# Mutating a nanobody against a Streptomyces SRPBCC protein

The surface this nanobody covers on its target, an SRPBCC family protein from Streptomyces, combines a helix, a neighboring glycine-rich loop and a few outlying strand and loop residues. All structures and binding changes described here come from computation, not from experiment.

Target sequence: MWETTKTAETTAAPQAVWSRYEDPTTWPSWNPELVAVDRQGPFATGTTGTVTNEGQPAMPFTLVSVDEGKGFTMETQPGGGLIAQSICSLTPLDNGGTLISHTMRLDGPPADQVGAAQGPAFAASLDKGVKELAELATR

Starting nanobody: QVQLQESGGGLVQAGGSLRLSCAASGSYSSSAVMTWYRQAPGKQREWVATMGPDGSTKYASSVEGRFTLSRDNAKNTVYLQMNSLKPEDTAVYYCNLFEGLKAYWGQGTQVTVSS

The predicted pose of the binder on its target:
Amino acid sequence: MWETTKTAETTAAPQAVWSRYEDPTTWPSWNPELVAVDRQGPFATGTTGTVTNEGQPAMPFTLVSVDEGKGFTMETQPGGGLIAQSICSLTPLDNGGTLISHTMRLDGPPADQVGAAQGPAFAASLDKGVKELAELATR
Amino acid sequence: QVQLQESGGGLVQAGGSLRLSCAASGSYSSSAVMTWYRQAPGKQREWVATMGPDGSTKYASSVEGRFTLSRDNAKNTVYLQMNSLKPEDTAVYYCNLFEGLKAYWGQGTQVTVSS
Repeated sequence: MWETTKTAETTAAPQAVWSRYEDPTTWPSWNPELVAVDRQGPFATGTTGTVTNEGQPAMPFTLVSVDEGKGFTMETQPGGGLIAQSICSLTPLDNGGTLISHTMRLDGPPADQVGAAQGPAFAASLDKGVKELAELATR
Repeated sequence: QVQLQESGGGLVQAGGSLRLSCAASGSYSSSAVMTWYRQAPGKQREWVATMGPDGSTKYASSVEGRFTLSRDNAKNTVYLQMNSLKPEDTAVYYCNLFEGLKAYWGQGTQVTVSS
């Protein structure tokens, strides 16, 4: 198992950040390689759908947990027993803003070697994405 | 784009050996991870072995000690030396390359081990 966590603070209230998670059309704005998200149902535990990255076929996902206004976990299986989770959580700040936390977790037989080889790039992309979301949420 | 081509499959008696090759071509990162999988009829694709770009190797317990990964960096080719083959090793063997969470697959090569 391999994982990394990146955080960013924003002046946007937790509900403003949450509304961007709920609206899949906003996801490419803080995930630059992501082309499309097709969620097949409500933003709720058990809902499935697909994500499409540039130059790749659509990949199925499952929302394995959704805690309204507080966080969610999305799971994909890129193939070969690799399991990828995006774990997003929001913590209210005393000033009315939000601490955004994004964790990427890899599991399955190739996870340790994929994480060792590509982890710095994953971490850099995650950091850029959480900071972009923190900025975009104030608009 | 990445293209993967497996070769070296065939029919062999139990106890025999085969060497599979996976040649990678196209544009991909030097941090890409090359992996072997196999799929027997009616079963899910199963992980066999992974080679990291640093040359590290990891094997499924069912093949450890019998299968060995190696590579030729000049040819962008990873090899799977399969020794002491058993009938349960019969499968289509697939080469895979992970670049980020993007998985690229070859067409597969059939390995058949007769008892």

Residues are numbered sequentially along each chain, not by an antibody scheme. The target's helical stretch presents Gln113, Val114, Ala117 and Gln118, and its glycine-rich loop runs from Pro78 to Leu82. Each trial mutates the running best, initially the starting nanobody, and is compared with it.

## Trial 1: glutamate 99 to leucine, tyrosine 104 to glutamine

In the binder's CDR3, Glu99 only grazes target Gln118, and Tyr104 grazes target Gln56. The pair is predicted to weaken binding greatly and is discarded.

The replacements are just as peripheral. Elsewhere, despite some new contacts, binder Phe98 loses target Pro110 and binder Trp105 loses target Gly80, suggesting an indirect effect on how CDR3 sits.

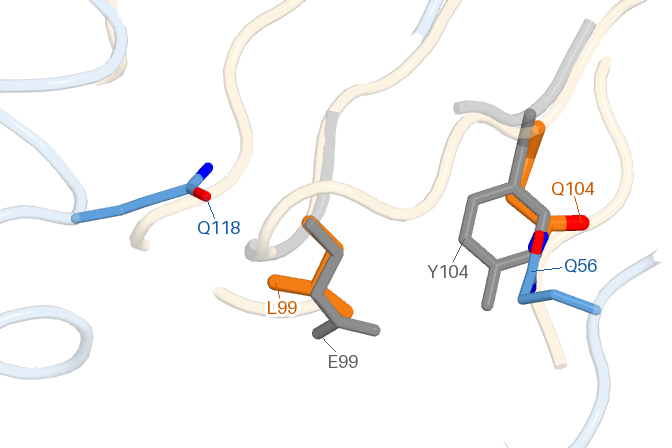
Glutamate 99 to leucine and tyrosine 104 to glutamine near target Gln118 and Gln56, with old side chains gray, new ones orange and target residues blue. Each close-up shows one of several predicted models, with close polar atoms joined by dashes; the discussion ignores those that don't recur across predictions.

## Trial 2: serine 31 to threonine, phenylalanine 98 to isoleucine

Ser31 in CDR1 makes a backbone hydrogen bond to target Gln118. So does Phe98 in CDR3, which also rests against target Leu82, Pro110 and Val114. The calculation favors the mutations, and this becomes the running best.

Both residues keep their contacts, while Thr31 adds target Ala117 and Ile98 adds target Gly80. Branched aliphatic groups may fit these nonpolar spots more snugly, though either mutation could supply the gain.

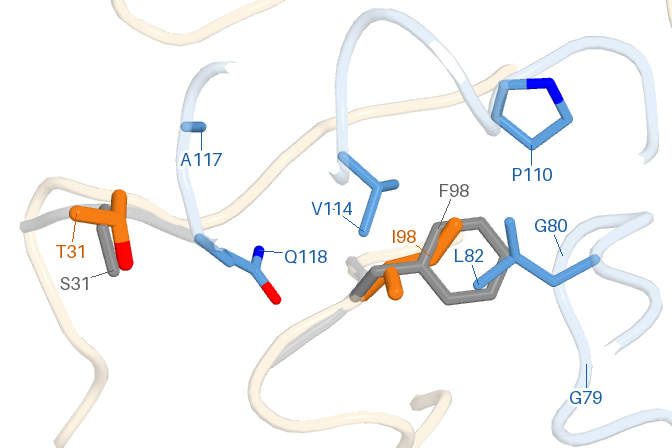
Serine 31 to threonine and phenylalanine 98 to isoleucine, with target Gly80, Leu82, Pro110, Val114, Ala117 and Gln118.

## Trial 3: glycine 52 to serine, glutamate 99 to aspartate

Gly52 in CDR2 has little contact with target Gln113, and Glu99 little with target Gln118. The changes are predicted to stabilize the complex, so both carry forward.

Ser52 now hydrogen-bonds to Gln113, while binder Ser56 loses a hydrogen bond to that residue. Asp99 stays marginal. The new bond may be better placed, or the shorter acid may suit CDR3.

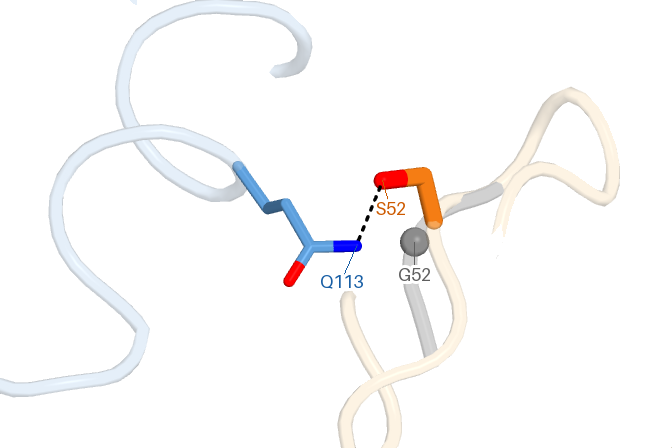
Glycine 52 to serine beside target Gln113.

## Trial 4: serine 52 to histidine, tyrosine 104 to serine

Binder Ser52 holds target Gln113 by a hydrogen bond, and Tyr104 skims target Gln56. This variant is disfavored by the calculation and set aside.

His52 trades the bond for contact with target Pro109, and Ser104 finds no lasting partner. The nanobody shifts, making some new contacts but losing packing against target Val114 and Gly80. A ring may be too bulky at position 52.

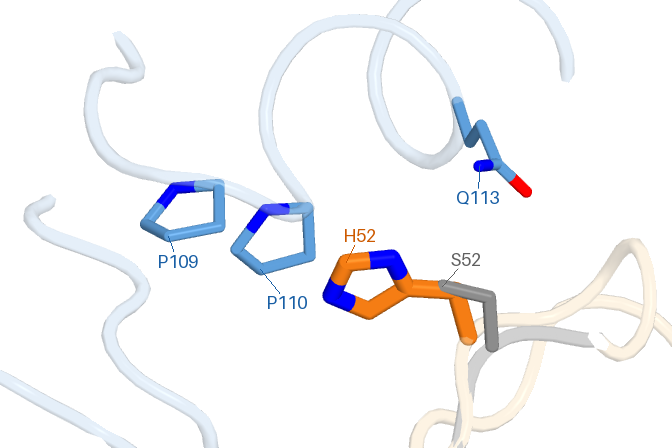
Serine 52 to histidine near target Pro109, Pro110 and Gln113, with the old binder overlaid on the new pose.

## Trial 5: threonine 57 to alanine, lysine 102 to arginine

Thr57 in CDR2 brushes target Gln113, and Lys102 in CDR3 lies against target Gln56. Predicted binding is essentially unchanged, and the running best stands.

Ala57 remains peripheral. Arg102 keeps Gln56 and adds a salt bridge to target Glu33 and a hydrogen bond to the backbone of target Glu54. Such polar contacts may only repay the cost of displacing water.

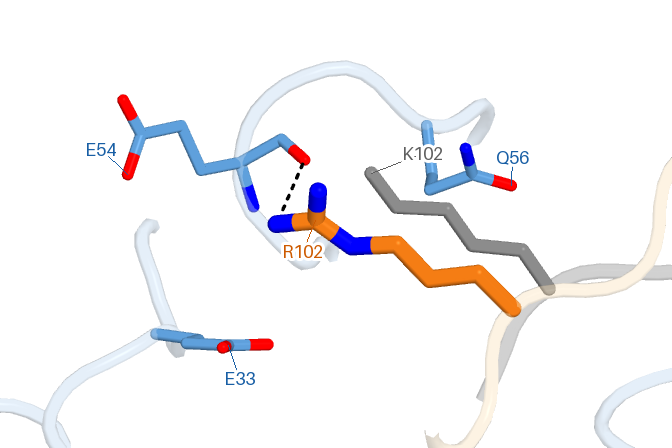
Lysine 102 to arginine with target Glu33, Glu54 and Gln56.

## Trial 6: threonine 57 to alanine, tyrosine 104 to arginine

Binder Thr57 and Tyr104 sit on the fringe, by target Gln113 and Gln56 respectively. Together the mutations are predicted to strengthen binding, giving a new running best.

Ala57 still hardly meets Gln113, and Arg104 has no persistent partner, so contacts do not explain the gain. Arginine might complement the target's net negative charge, but neither mutation is tested alone.

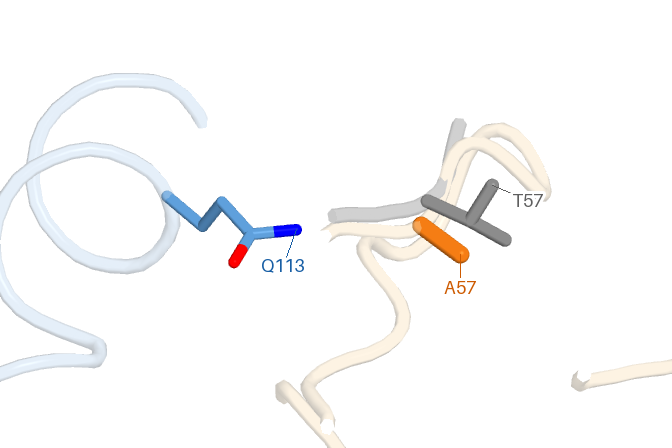
Threonine 57 to alanine near target Gln113.

## Trial 7: threonine 50 to glutamine, glycine 100 to methionine

Thr50 in CDR2 packs against target Gln113 and shares a backbone hydrogen bond with it. Gly100 in CDR3 bonds through its backbone to target Gln118. The calculation strongly disfavors the pair, which is dropped.

Gln50 makes a different hydrogen bond to Gln113 and reaches target Pro110, while Met100 keeps its bond and adds target Phe122. The extra bulk may crowd the interface, or CDR3 may need glycine's backbone freedom.

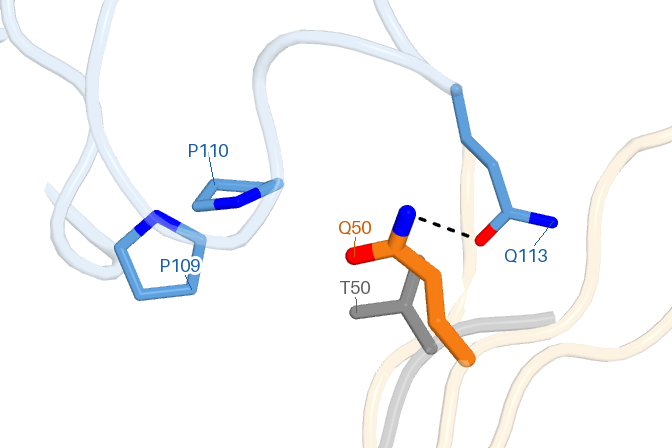
Threonine 50 to glutamine with target Pro109, Pro110 and Gln113.

## Trial 8: serine 56 to alanine, aspartate 99 to glycine

Binder Ser56 now only skirts target Gln113, as Asp99 does target Gln118. These mutations are predicted to destabilize the complex severely, and neither is kept.

The contacts look the same and offer no explanation. One possibility is that the original polar side chains help hold their loops in shape.

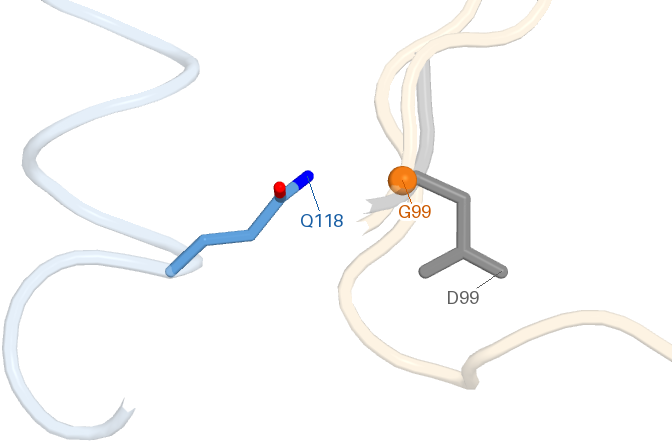
Aspartate 99 to glycine near target Gln118.

## Trial 9: threonine 31 to phenylalanine, alanine 103 to leucine

Binder Thr31 touches target Ala117 and bonds to Gln118, while Ala103 in CDR3 rests on target Gly79. The larger residues are predicted to weaken binding and are not adopted.

Phe31 retains both contacts and Leu103 adds target Pro78, but binder Ile98 loses target Gly80. Added bulk may prop CDR3 away from the glycine-rich loop.

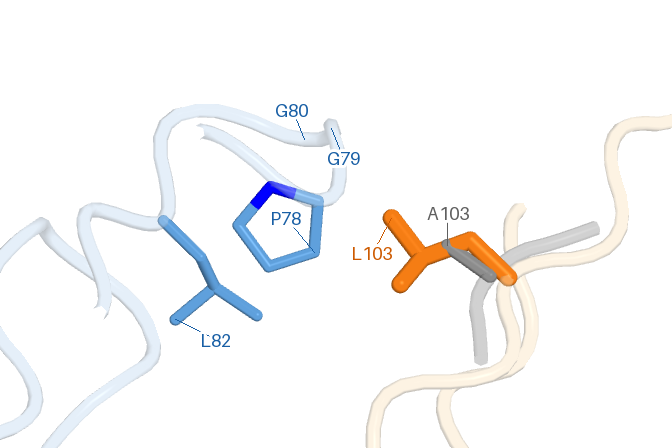
Alanine 103 to leucine with target Pro78, Gly79, Gly80 and Leu82.

## Trial 10: proline 53 to alanine, aspartate 99 to serine

Pro53 in CDR2 sits against target Ala117, and Asp99 is at the edge of target Gln118. The variant is heavily disfavored by the calculation, leaving the running best in place.

Ala53 scarcely reaches Ala117, and Ser99 remains marginal. Removing proline probably costs both nonpolar contact and loop rigidity, though losing the acid may contribute.

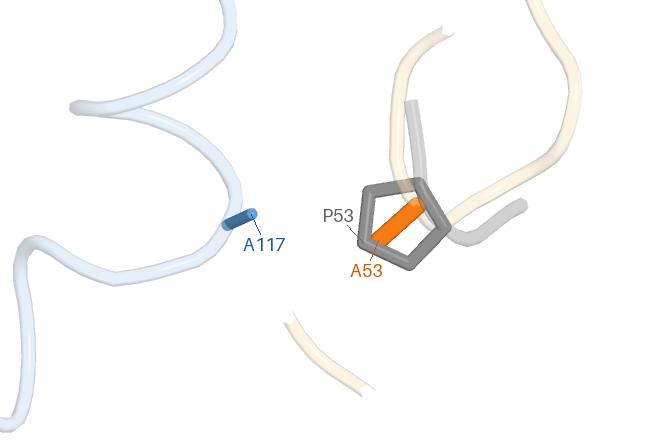
Proline 53 to alanine beside target Ala117.

## Trial 11: threonine 31 to serine, proline 53 to serine

Both binder residues contact target Ala117, and Thr31 also bonds to Gln118. A large predicted weakening of binding rules this pair out.

Ser31 preserves both contacts, whereas Ser53 largely loses Ala117. This echoes the preceding trial and points toward the proline, without isolating it.

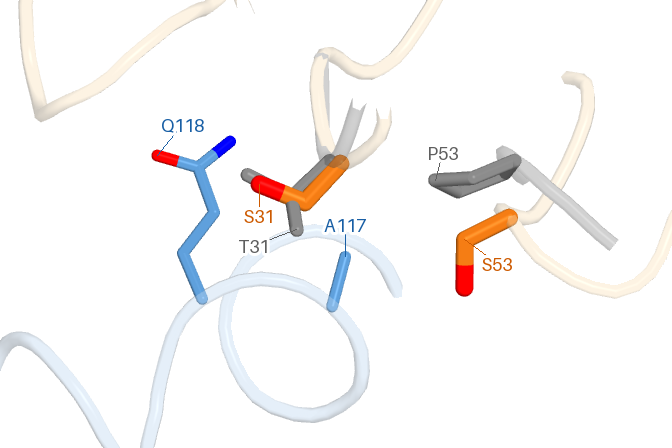
Threonine 31 to serine and proline 53 to serine with target Ala117 and Gln118.

## Trial 12: threonine 31 to phenylalanine, lysine 58 to aspartate

Binder Thr31 meets target Ala117 and Gln118. Lys58 in CDR2, which forms a salt bridge with target Asp112 in the starting design, now lies along target Gln113. The mutations are predicted to destabilize the complex sharply and are discarded.

Phe31 keeps the backbone bond but loses Ala117, and Asp58 hardly reaches Gln113. A negative charge in the neighborhood of Asp112 may also be unwelcome.

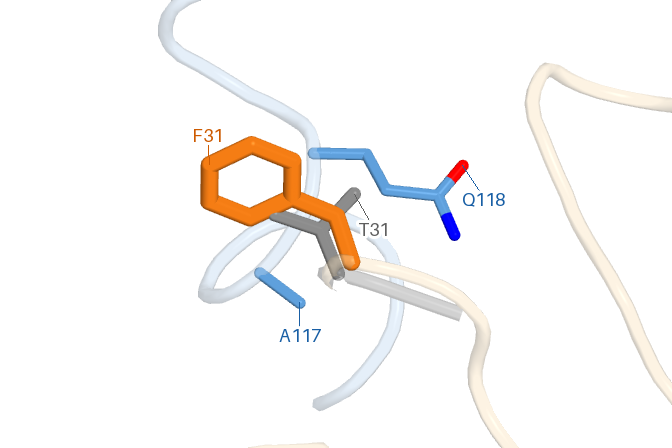
Threonine 31 to phenylalanine with target Ala117 and Gln118.

## Trial 13: isoleucine 98 to serine, glycine 100 to aspartate

Binder Ile98 nestles among target Gly80, Leu82, Pro110 and Val114, and both it and Gly100 make backbone bonds to Gln118. The calculation disfavors this combination by a wide margin, so it is dropped.

Ser98 gives up the nonpolar packing and its bond. Asp100 keeps its bond but brings negative charge close to target Glu33. Binder Tyr37 gains a hydrogen bond to target Gly81, but Thr50 and Ser52 lose theirs to target Gln113. Lost packing and repulsion plausibly act together.

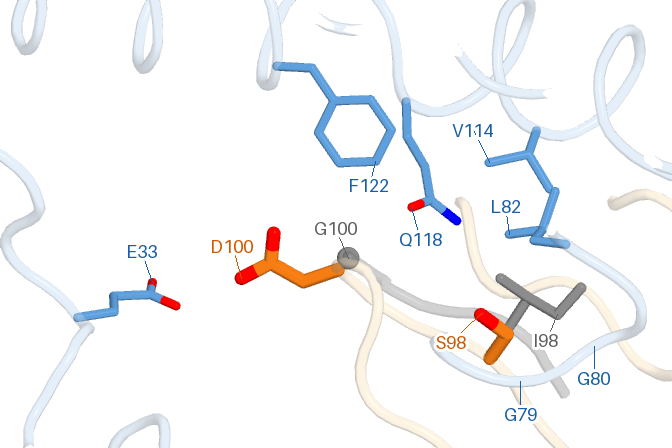
Isoleucine 98 to serine and glycine 100 to aspartate with target Glu33, Gly80, Leu82, Val114 and Gln118.

## Trial 14: aspartate 99 to serine, lysine 102 to histidine

Binder Asp99 grazes target Gln118, and Lys102 leans on target Gln56. The pair is predicted to weaken binding, and the running best stays.

Both contacts persist, leaving no visible cause. However, every trial that removes the acid at position 99 fares worse, hinting at a role in shaping CDR3.

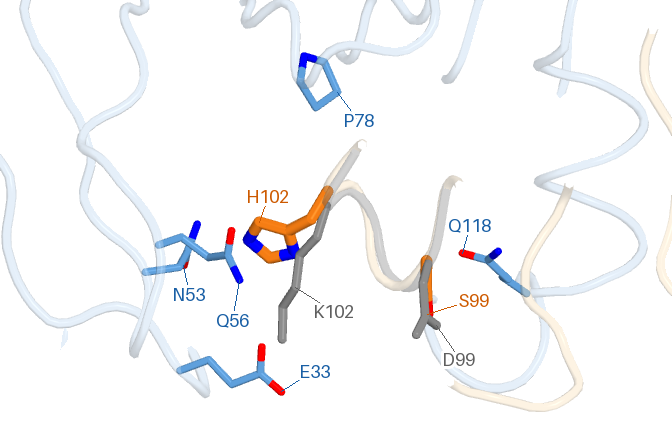
Aspartate 99 to serine and lysine 102 to histidine with target Glu33, Gln56 and Gln118.

## Trial 15: lysine 102 to isoleucine, alanine 103 to serine

Binder Lys102 contacts target Gln56, and Ala103 contacts target Gly79. The calculation shows no clear preference, so the running best is retained.

Both contacts survive, and Ser103 adds hydrogen bonds to the backbone of target Pro78 and Gly80. These may merely replace bonds to water, or offset the loss of lysine's charge.

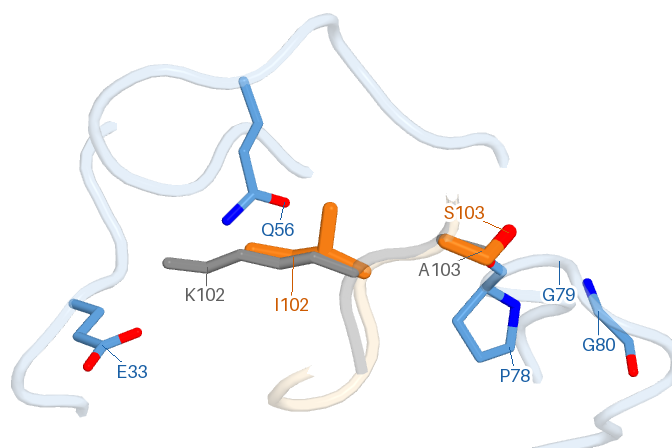
Lysine 102 to isoleucine and alanine 103 to serine with target Gln56, Pro78, Gly79 and Gly80.

## The resulting design

The best design comes from trial 6 and carries Thr31, Ser52, Ala57, Ile98, Asp99 and Arg104. It is predicted to bind much more strongly than the starting nanobody, with a confidently modelled interface.

Final nanobody: QVQLQESGGGLVQAGGSLRLSCAASGSYSSTAVMTWYRQAPGKQREWVATMSPDGSAKYASSVEGRFTLSRDNAKNTVYLQMNSLKPEDTAVYYCNLIDGLKARWGQGTQVTVSS

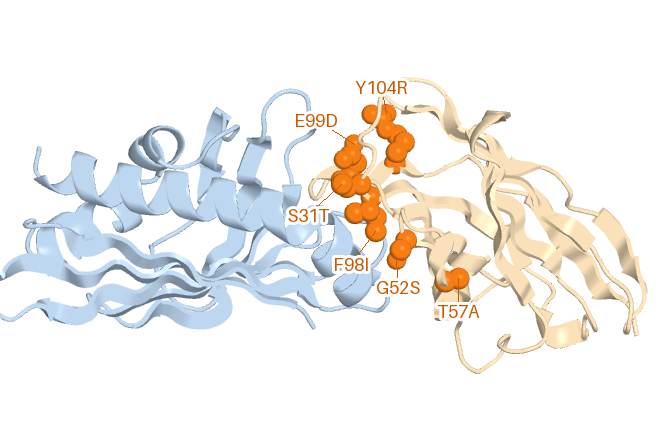
The whole final complex, with the target pale blue, the binder pale orange and side chains that differ from the start as orange spheres.

## What this target wants

Because the mutations come in pairs, single-position preferences are inferences. The predictions favor a nonpolar core, with binder Ile98 against target Leu82, Pro110 and Val114. Binder Leu101, never mutated, covers target Pro78, Met104, Leu106 and Phe122. The framework contributes too, with Tyr37 and Trp105 on target Gly80 and Trp47 on target Pro109.

Along the helix, the predictions favor compact residues: Thr50 and Ser52 bonding to target Gln113, Thr31 and Pro53 against target Ala117, and backbone bonds from binder positions 31, 98 and 100 to target Gln118. They also favor keeping Lys58, Gly100, an acid at 99 and the pairing of Ala57 with Arg104. Position 102 appears tolerant.

The calculations argue against bulk at binder positions 31, 50, 52, 100 and 103, a small polar residue at 98, replacing Pro53, and acids at 58 or 100. Extra contacts alone do not reliably improve predicted binding.